The target is PTS sugar transporter subunit IIA from an Alphaproteobacteria bacterium.

Target sequence: MTVPFPLPDITLTAVRAAQVRDVLRQMTGMLEKTHAVDSAAMAQLLMDAETTGGSAIGDGIAVISARVPVDVAPRRLCAFARLERPLAFRGVETHPCDIVYMMVTPEHEAQAHLRDLSAIIRALRDRDFVARLREADTPERVANLFRARDMALTRAA

Starting minibinder: MRKTIEEVADRLVDYLDDDEPDEAKELLREAFRRLGGQELPEEALDIILANIKELAQENGGELSVEEVADFIEALYLSGYQAILELYRESQ

The two are predicted to dock like this:
Amino acid sequence: MTVPFPLPDITLTAVRAAQVRDVLRQMTGMLEKTHAVDSAAMAQLLMDAETTGGSAIGDGIAVISARVPVDVAPRRLCAFARLERPLAFRGVETHPCDIVYMMVTPEHEAQAHLRDLSAIIRALRDRDFVARLREADTPERVANLFRARDMALTRAA
Amino acid sequence: MRKTIEEVADRLVDYLDDDEPDEAKELLREAFRRLGGQELPEEALDIILANIKELAQENGGELSVEEVADFIEALYLSGYQAILELYRESQ
């Protein structure tokens, strides 16, 4: 299997926020610094998705995704955040989460979106990997953990 | 919730391995009704099955229960509109 893992374009650690909306604004705002995107529209679409469909997958992890108009984001973009204080995210039940993975995908790429989302869910259900993500002390170390995992899986395939 | 999804994926793989697509489709219909309270239209179920079979082709022809469960959870988290867009892309 050689499909690339949807690596985070931005990684944040020690994020402080009182509300889920503030987490999403920080994550999308960082993306806007290096990409031609509409961070406010992205944050709102992701907040709508969290409200409607939920995001919590268990073990303190939220995965939030939305398909967006091309003028909001012209390509798939992902971000990772570790929160200093867990916030309540929707799932089957509301759960406090300290890890947030977000992904936006342009409209008309729903198949790719679902495959990428499936891969993200699998990575974040790996308890040893998540433990390393929680122990990482810099954004760069988080990014390297994702790359190393992706390389290891590609080699084992 | 994940345990329920894994049980559905396991049964789904069995039905698909045995070439029982009608049973697989009915299993998905019931699973989404129970997990999200949504009644999926027939066309959506067909498309979901087609996408699951594509996962098998990309994975060397075999269905992994874990991969199918991840895909079902991705569908659940993405909501009904993602399924509709998947349908439009299949046209």

All structures and binding outcomes here are computed predictions, with no affinity measurements behind them.

## Mutant 1

Asp70→Glu + Ser78→Ile underperforms the starting design in silico. On binder helix 4, position 70 leaves the target's Ser118 and Arg122 for a salt bridge with Arg125. Ser78 only grazes the target, whereas isoleucine packs against its Ser55, Ile57, Val63 and Ile121. The pose shifts, perhaps to accommodate that bulk, and binder Asn51 loses its hydrogen bond to target Gln111.

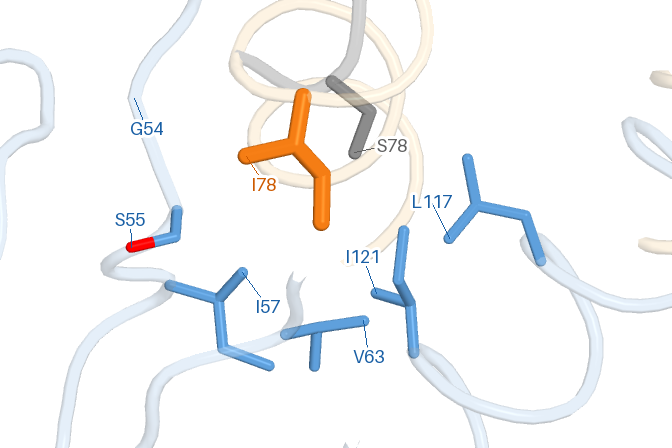
Ser78→Ile near target Ser55, Ile57, Val63 and Ile121, with the old binder laid onto the new pose (old side chain gray, new orange, target residues blue). Here and below, any dashes link polar atoms that lie close in one sampled model; the text follows the consensus of the predictions, so the two can differ.

## Mutant 2

Ala82→Thr outperforms the starting design in silico and becomes the incumbent. The alanine, on helix 5, scarcely reaches the target. Threonine hydrogen-bonds to target Arg67 and packs against both Arg67 and Leu114. Its hydroxyl and methyl groups probably suit a spot with one charged and one hydrophobic neighbor.

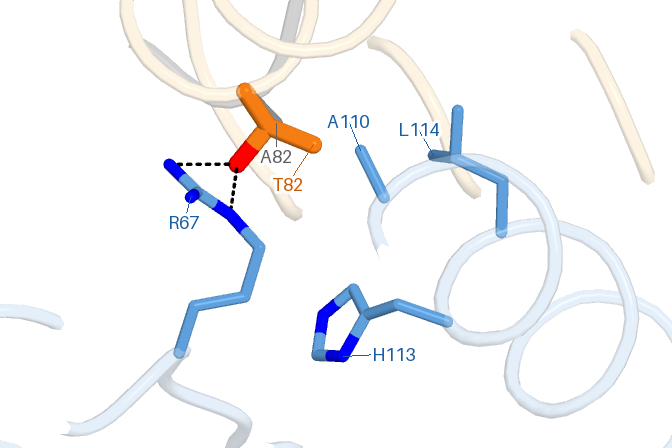
Ala82→Thr with target Arg67, Ala110, His113 and Leu114.

## Mutant 3

In silico, Arg2→Ile + Glu58→Val underperforms the incumbent by a wide margin. Binder Arg2, on helix 1, packs against target Arg125 despite their like charges, while isoleucine finds no stable contact. On helix 3, valine gives up Glu58's salt bridge to target Arg115. The two losses cannot be weighed separately here.

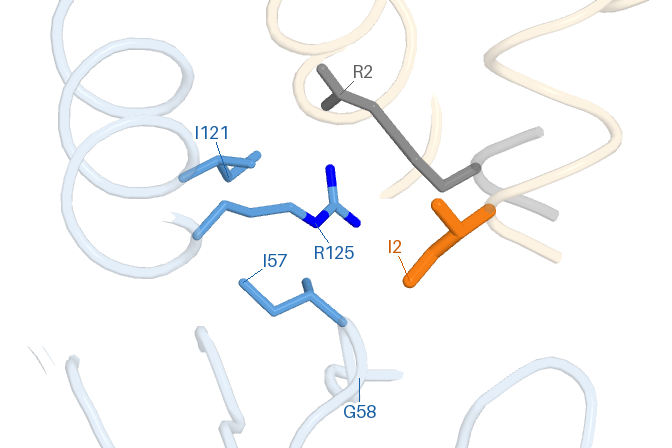
Arg2→Ile with target Ile57, Ile121 and Arg125.

## Mutant 4

Glu54→Tyr + Asp70→Tyr underperforms in silico. Glu54, on helix 3, bonds to target Gln111 and Arg115, but its replacement holds neither. Tyr70 packs against target Ile121 and Arg122 without the aspartate's salt bridge to Arg122. Binder Glu58 also loses its bridge to Arg115, so reduced charge pairing is a plausible cause.

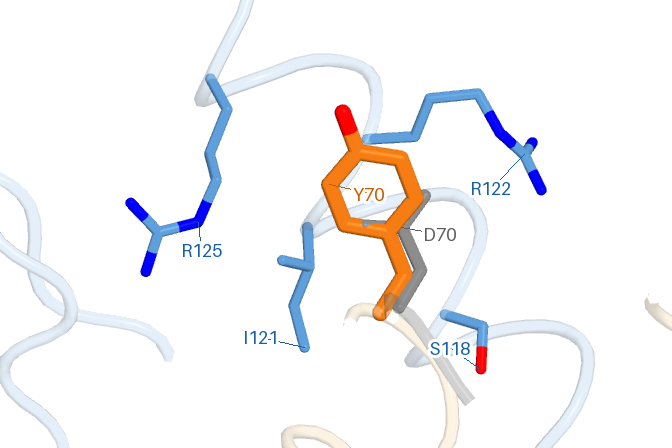
Asp70→Tyr with target Ser118, Ile121, Arg122 and Arg125.

## Mutant 5

With Glu73→Tyr + Leu86→Tyr, the binder underperforms heavily in silico. On helix 4, position 73 trades its salt bridge to target Arg125 for packing on Ile57, keeping Ile121. On helix 5, Leu86 rests against target Ala110, Gln111 and Leu114, of which tyrosine retains only Gln111. Binder Asn51 and Glu54 lose their bonds as well, suggesting that one or both rings fit poorly.

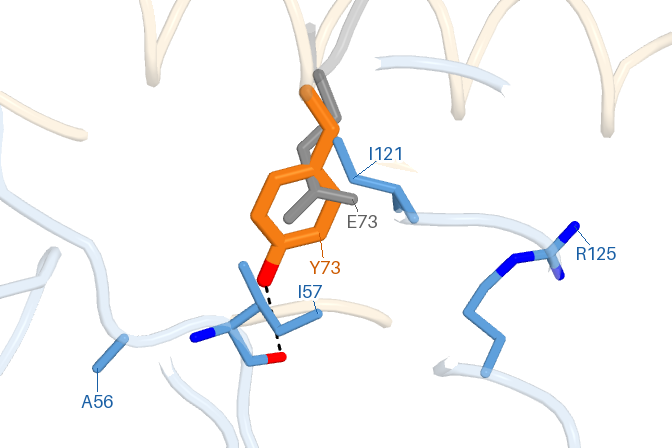
Glu73→Tyr with target Ile57, Ile121 and Arg125.

## Mutant 6

Glu89→Val underperforms the incumbent in silico. From helix 5, the glutamate packs along the target's His108–Ala110 stretch and hydrogen-bonds to the backbone of Glu109 and Ala110. Valine makes no lasting contact, probably because it lacks both the reach and the hydrogen-bond acceptors.

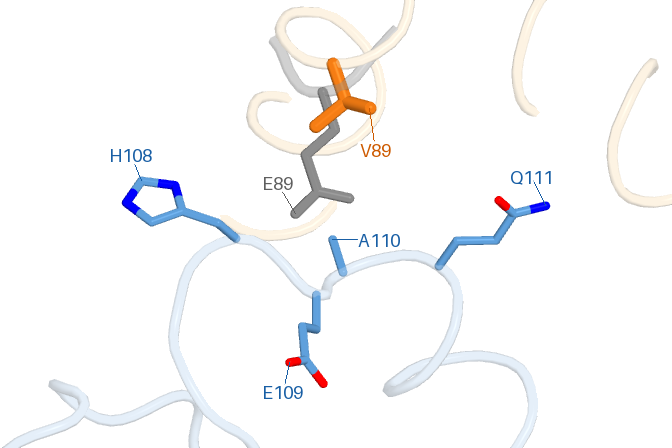
Glu89→Val with target His108, Glu109, Ala110 and Gln111.

## Mutant 7

Ala74→Val + Glu89→Asp underperforms sharply in silico. On helix 4, valine keeps alanine's packing against target Leu117 and Ser118 and adds Leu114, yet binder Asn51 and Glu54 lose their bonds. Asp89 retains the charge but none of the glutamate's contacts. Crowding at 74 and insufficient length at 89 could both contribute.

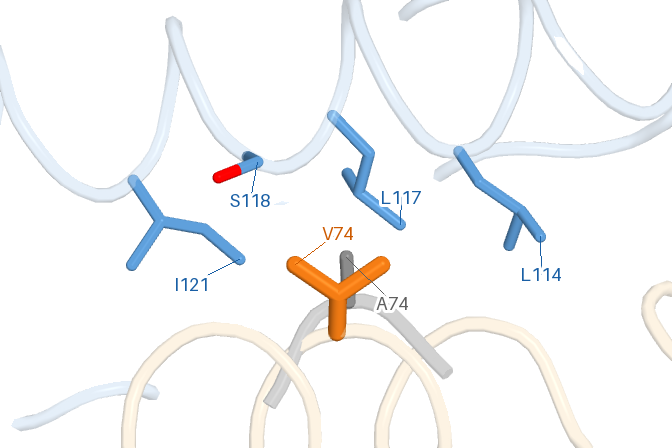
Ala74→Val with target Leu114, Leu117, Ser118 and Ile121.

## Mutant 8

On its own, Glu73→Phe underperforms in silico. Like the earlier tyrosine, it packs against target Ile57 and Ile121 and drops the salt bridge to Arg125. Binder Asp70 picks up that arginine, so the contacts offer no clear explanation. An aromatic ring may simply be too bulky here.

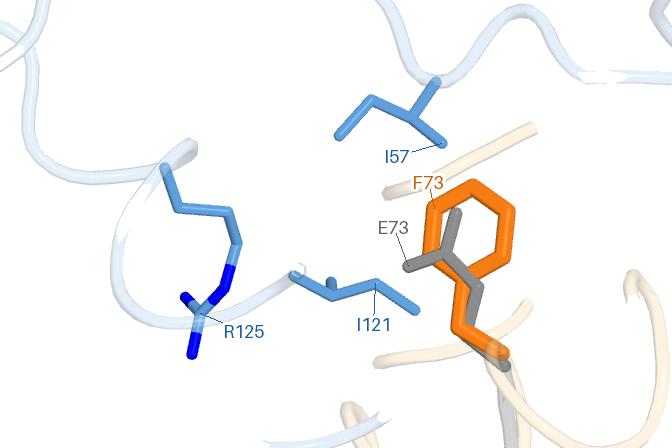
Glu73→Phe with target Ile57, Ile121 and Arg125.

## Mutant 9

Ser78→Ala + Glu85→Asp outperforms the incumbent in silico, and both mutations carry forward. Like serine, Ala78 only brushes target His113, Leu114 and Leu117. Asp85, on helix 5, preserves the glutamate's packing and salt bridge with target Arg67. These nearly unchanged contacts do not account for the gain, though alanine's preference for helices might help.

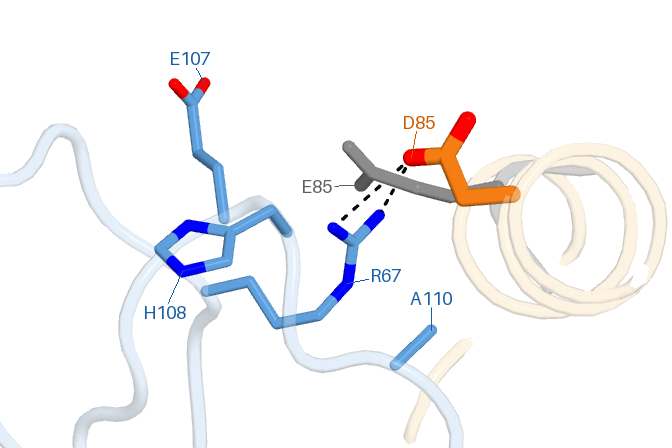
Glu85→Asp with target Arg67, Glu107, His108 and Ala110.

## Mutant 10

The pair Asn51→Glu + Phe71→Tyr outperforms in silico and gives the new incumbent. On helix 3, Glu51 keeps asparagine's hydrogen bond to target Gln111, packs against it and adds a salt bridge to Arg115, although binder Glu54 releases Gln111. On helix 4, Phe71's glancing contact gives way to Tyr71 packing on target Leu114, with its own backbone hydrogen-bonded to Ser118. The added charge pair, the closer packing or both may be responsible.

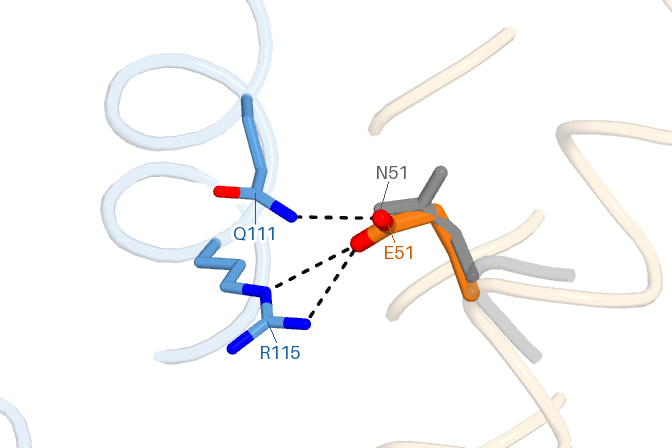
Asn51→Glu with target Gln111 and Arg115.

## Mutant 11

Tyr76→Leu roughly matches the incumbent in silico and is not kept. Neither side chain at this helix 4 position maintains contact with the target, which likely explains the tolerance.

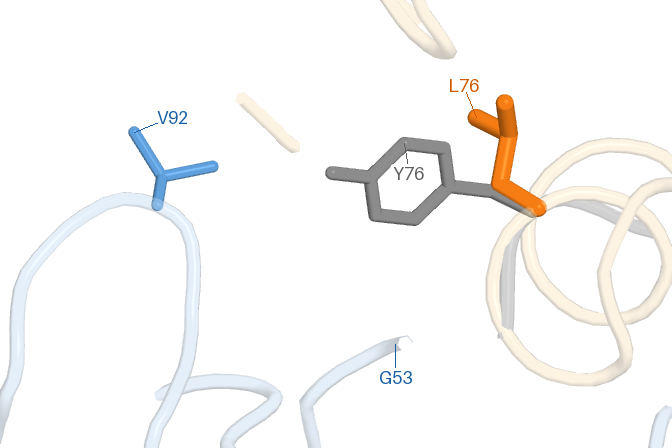
Tyr76→Leu with target Gly53 and Val92.

## Mutant 12

Tyr71→Lys + Glu73→Gln underperforms greatly in silico. Lys71 hydrogen-bonds to target Ser118 but abandons Leu114. Gln73 packs on target Ile57 and Ile121 without a salt bridge to Arg125. Binder Glu51 also loses Gln111 and Arg115. A positive charge may be unwelcome on this arginine-rich target helix, but the lysine is not tested alone.

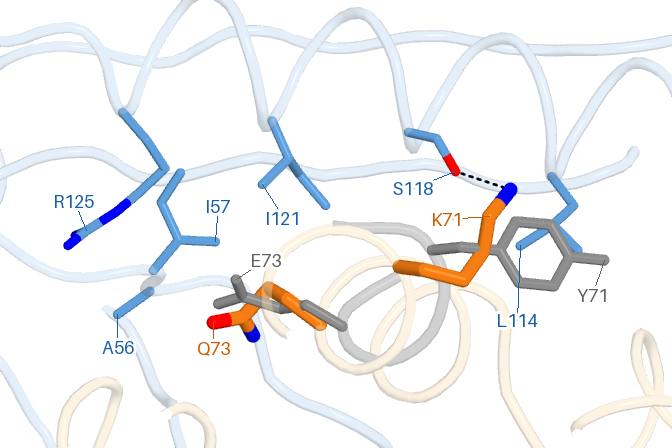
Tyr71→Lys + Glu73→Gln with target Ile57, Leu114, Ser118, Ile121 and Arg125.

## Mutant 13

In silico, Leu86→Glu underperforms the incumbent. Glutamate packs against target His113 and Leu114 and hydrogen-bonds to their backbone, but leaves leucine's other partners, Ala110 and Gln111. Binder Glu51 loses Gln111 too. The new bonds apparently do not make up for placing a charge where a hydrophobic side chain fits.

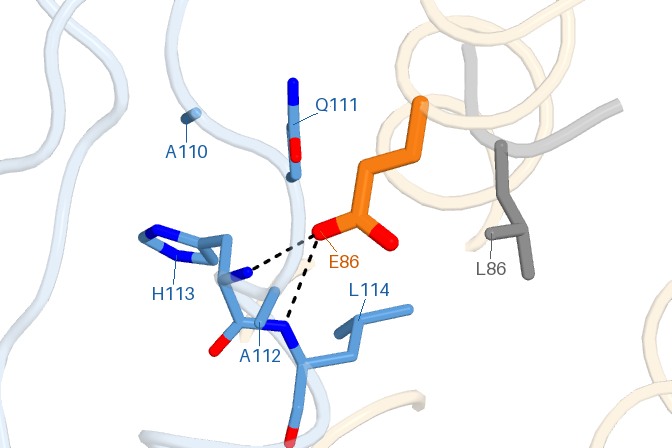
Leu86→Glu with target Ala110, Gln111, His113 and Leu114.

## Mutant 14

Asp70→Glu + Asp85→Tyr underperforms by a large margin in silico. The two aspartates form salt bridges with target Arg122 and Arg67, respectively. Glu70 merely skims Arg122, Tyr85 has no consistent partner, and the binder shifts. Losing both charge pairs may unseat it.

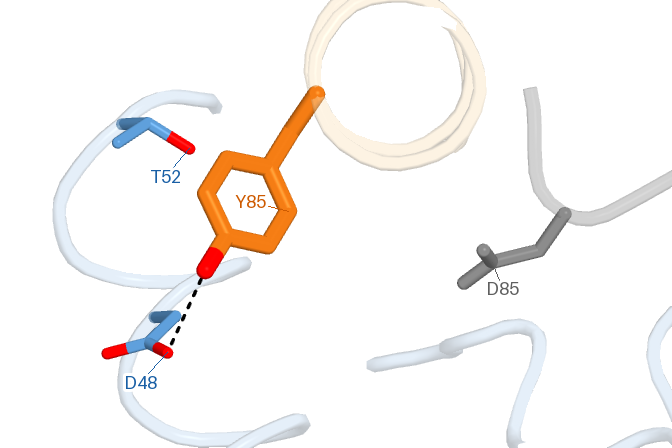
Asp85→Tyr with target Asp48 and Thr52, the old binder laid onto the new pose.

## Mutant 15

The single mutation Asp85→Trp underperforms severely in silico. Tryptophan still packs against target Arg67 but cannot form the salt bridge. The pose shifts again, and binder Glu51 moves from target Gln111 to Ser118. Together with the tyrosine result, this suggests that position 85 needs an acid, has little room for a ring, or both.

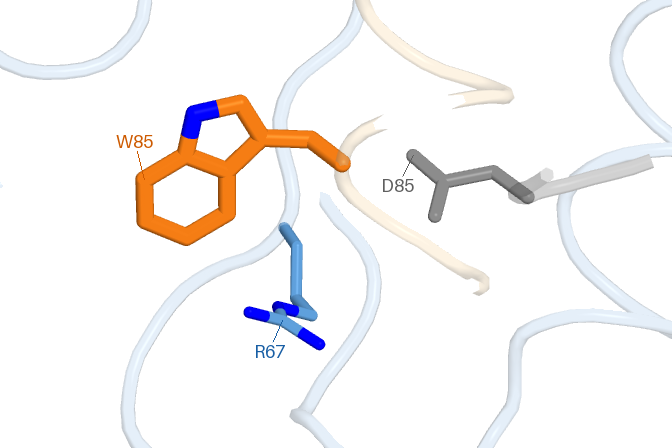
Asp85→Trp with target Arg67, the old binder laid onto the new pose.

## Mutant 16

Glu58→Leu + Leu77→Ile comes out about level in silico, so the incumbent stays. Position 58 loses its salt bridge to target Arg115, while binder Leu55 gains packing there. On helix 4, Ile77 keeps target Ile121 but not leucine's contacts with Ser55 and Ile57. Glu58's bridge looks dispensable in this background, perhaps because binder Glu51 and Glu54 pair with the same arginine.

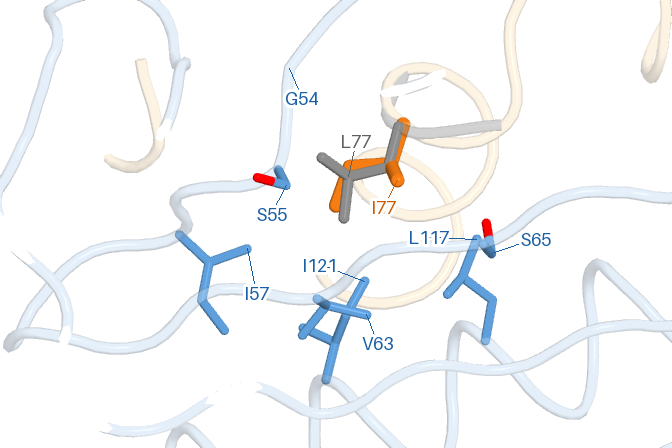
Leu77→Ile with target Ser55, Ile57, Val63 and Ile121.

## Mutant 17

Glu73→Ser neither outperforms nor underperforms appreciably in silico and is not carried forward. Serine still packs on target Ile121 but has no salt bridge to Arg125. That bridge therefore seems optional, which points to size or shape as phenylalanine's problem in mutant 8.

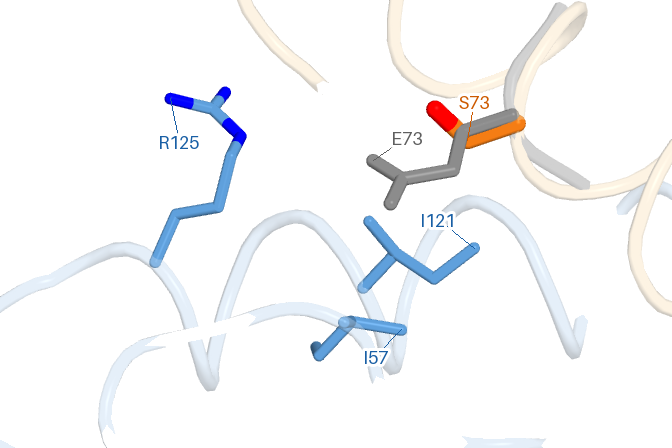
Glu73→Ser with target Ile57, Ile121 and Arg125.

## Mutant 18

Ala78→Pro underperforms drastically in silico. Proline packs on target Leu117, which alanine only grazes, but binder Thr82 loses target Arg67 and binder Leu86 loses Leu114. Proline lacks the backbone NH that helices rely on, so it probably distorts helix 4 and displaces helix 5.

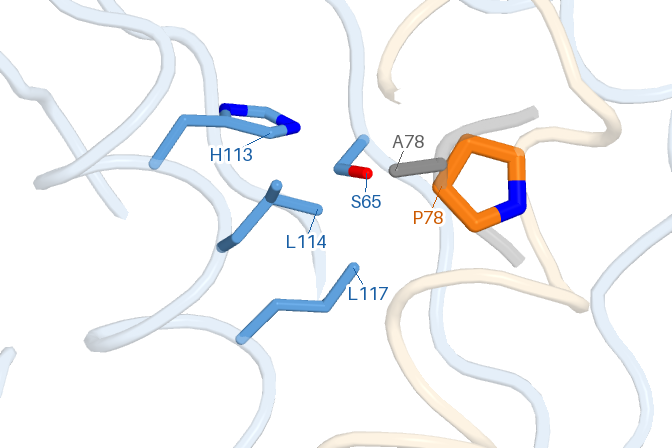
Ala78→Pro with target Ser65, His113, Leu114 and Leu117.

## Final design

The best design is mutant 10, carrying Asn51→Glu + Phe71→Tyr + Ser78→Ala + Ala82→Thr + Glu85→Asp. It far outperforms the starting design in silico, and its interface is predicted with confidence.

Final sequence: MRKTIEEVADRLVDYLDDDEPDEAKELLREAFRRLGGQELPEEALDIILAEIKELAQENGGELSVEEVADYIEALYLAGYQTILDLYRESQ

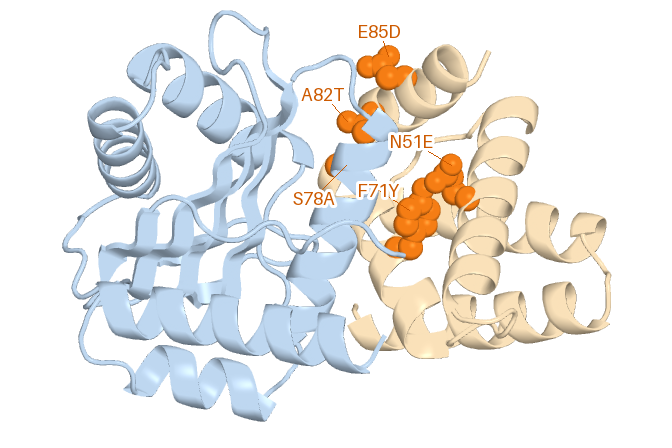
The final complex, with the target pale blue, the binder pale orange and side chains that differ from the start as orange spheres.

## What the target wants

The predictions favor a snug, largely hydrophobic center. Binder Tyr71, Ala74, Leu75, Leu77 and Leu86 cover target Leu114, Leu117, Ile121 and their neighbors, with a small alanine at 78.

Around that center they favor polar and acidic partners. Binder Thr82 and Asp85 engage target Arg67, Glu51 and Glu54 pair with Arg115, and Asp70 pairs with Arg122. Position 89 appears to need glutamate's length and carboxylate to reach the target backbone at Ala110. Thr82 is the only gain isolated by a single mutation.

Binder positions 73 and 76 accept serine and leucine, respectively, and Leu58 with Ile77 is tolerated as a pair. The predictions argue against phenylalanine at 73, proline at 78, tryptophan at 85, glutamate at 86 and valine at 89. Double mutants also cast doubt on lysine at 71, larger residues at 70, 74 and 78, and tyrosine at 54, 73, 85 and 86. Extra local contacts tend not to pay when they displace the rest of the interface.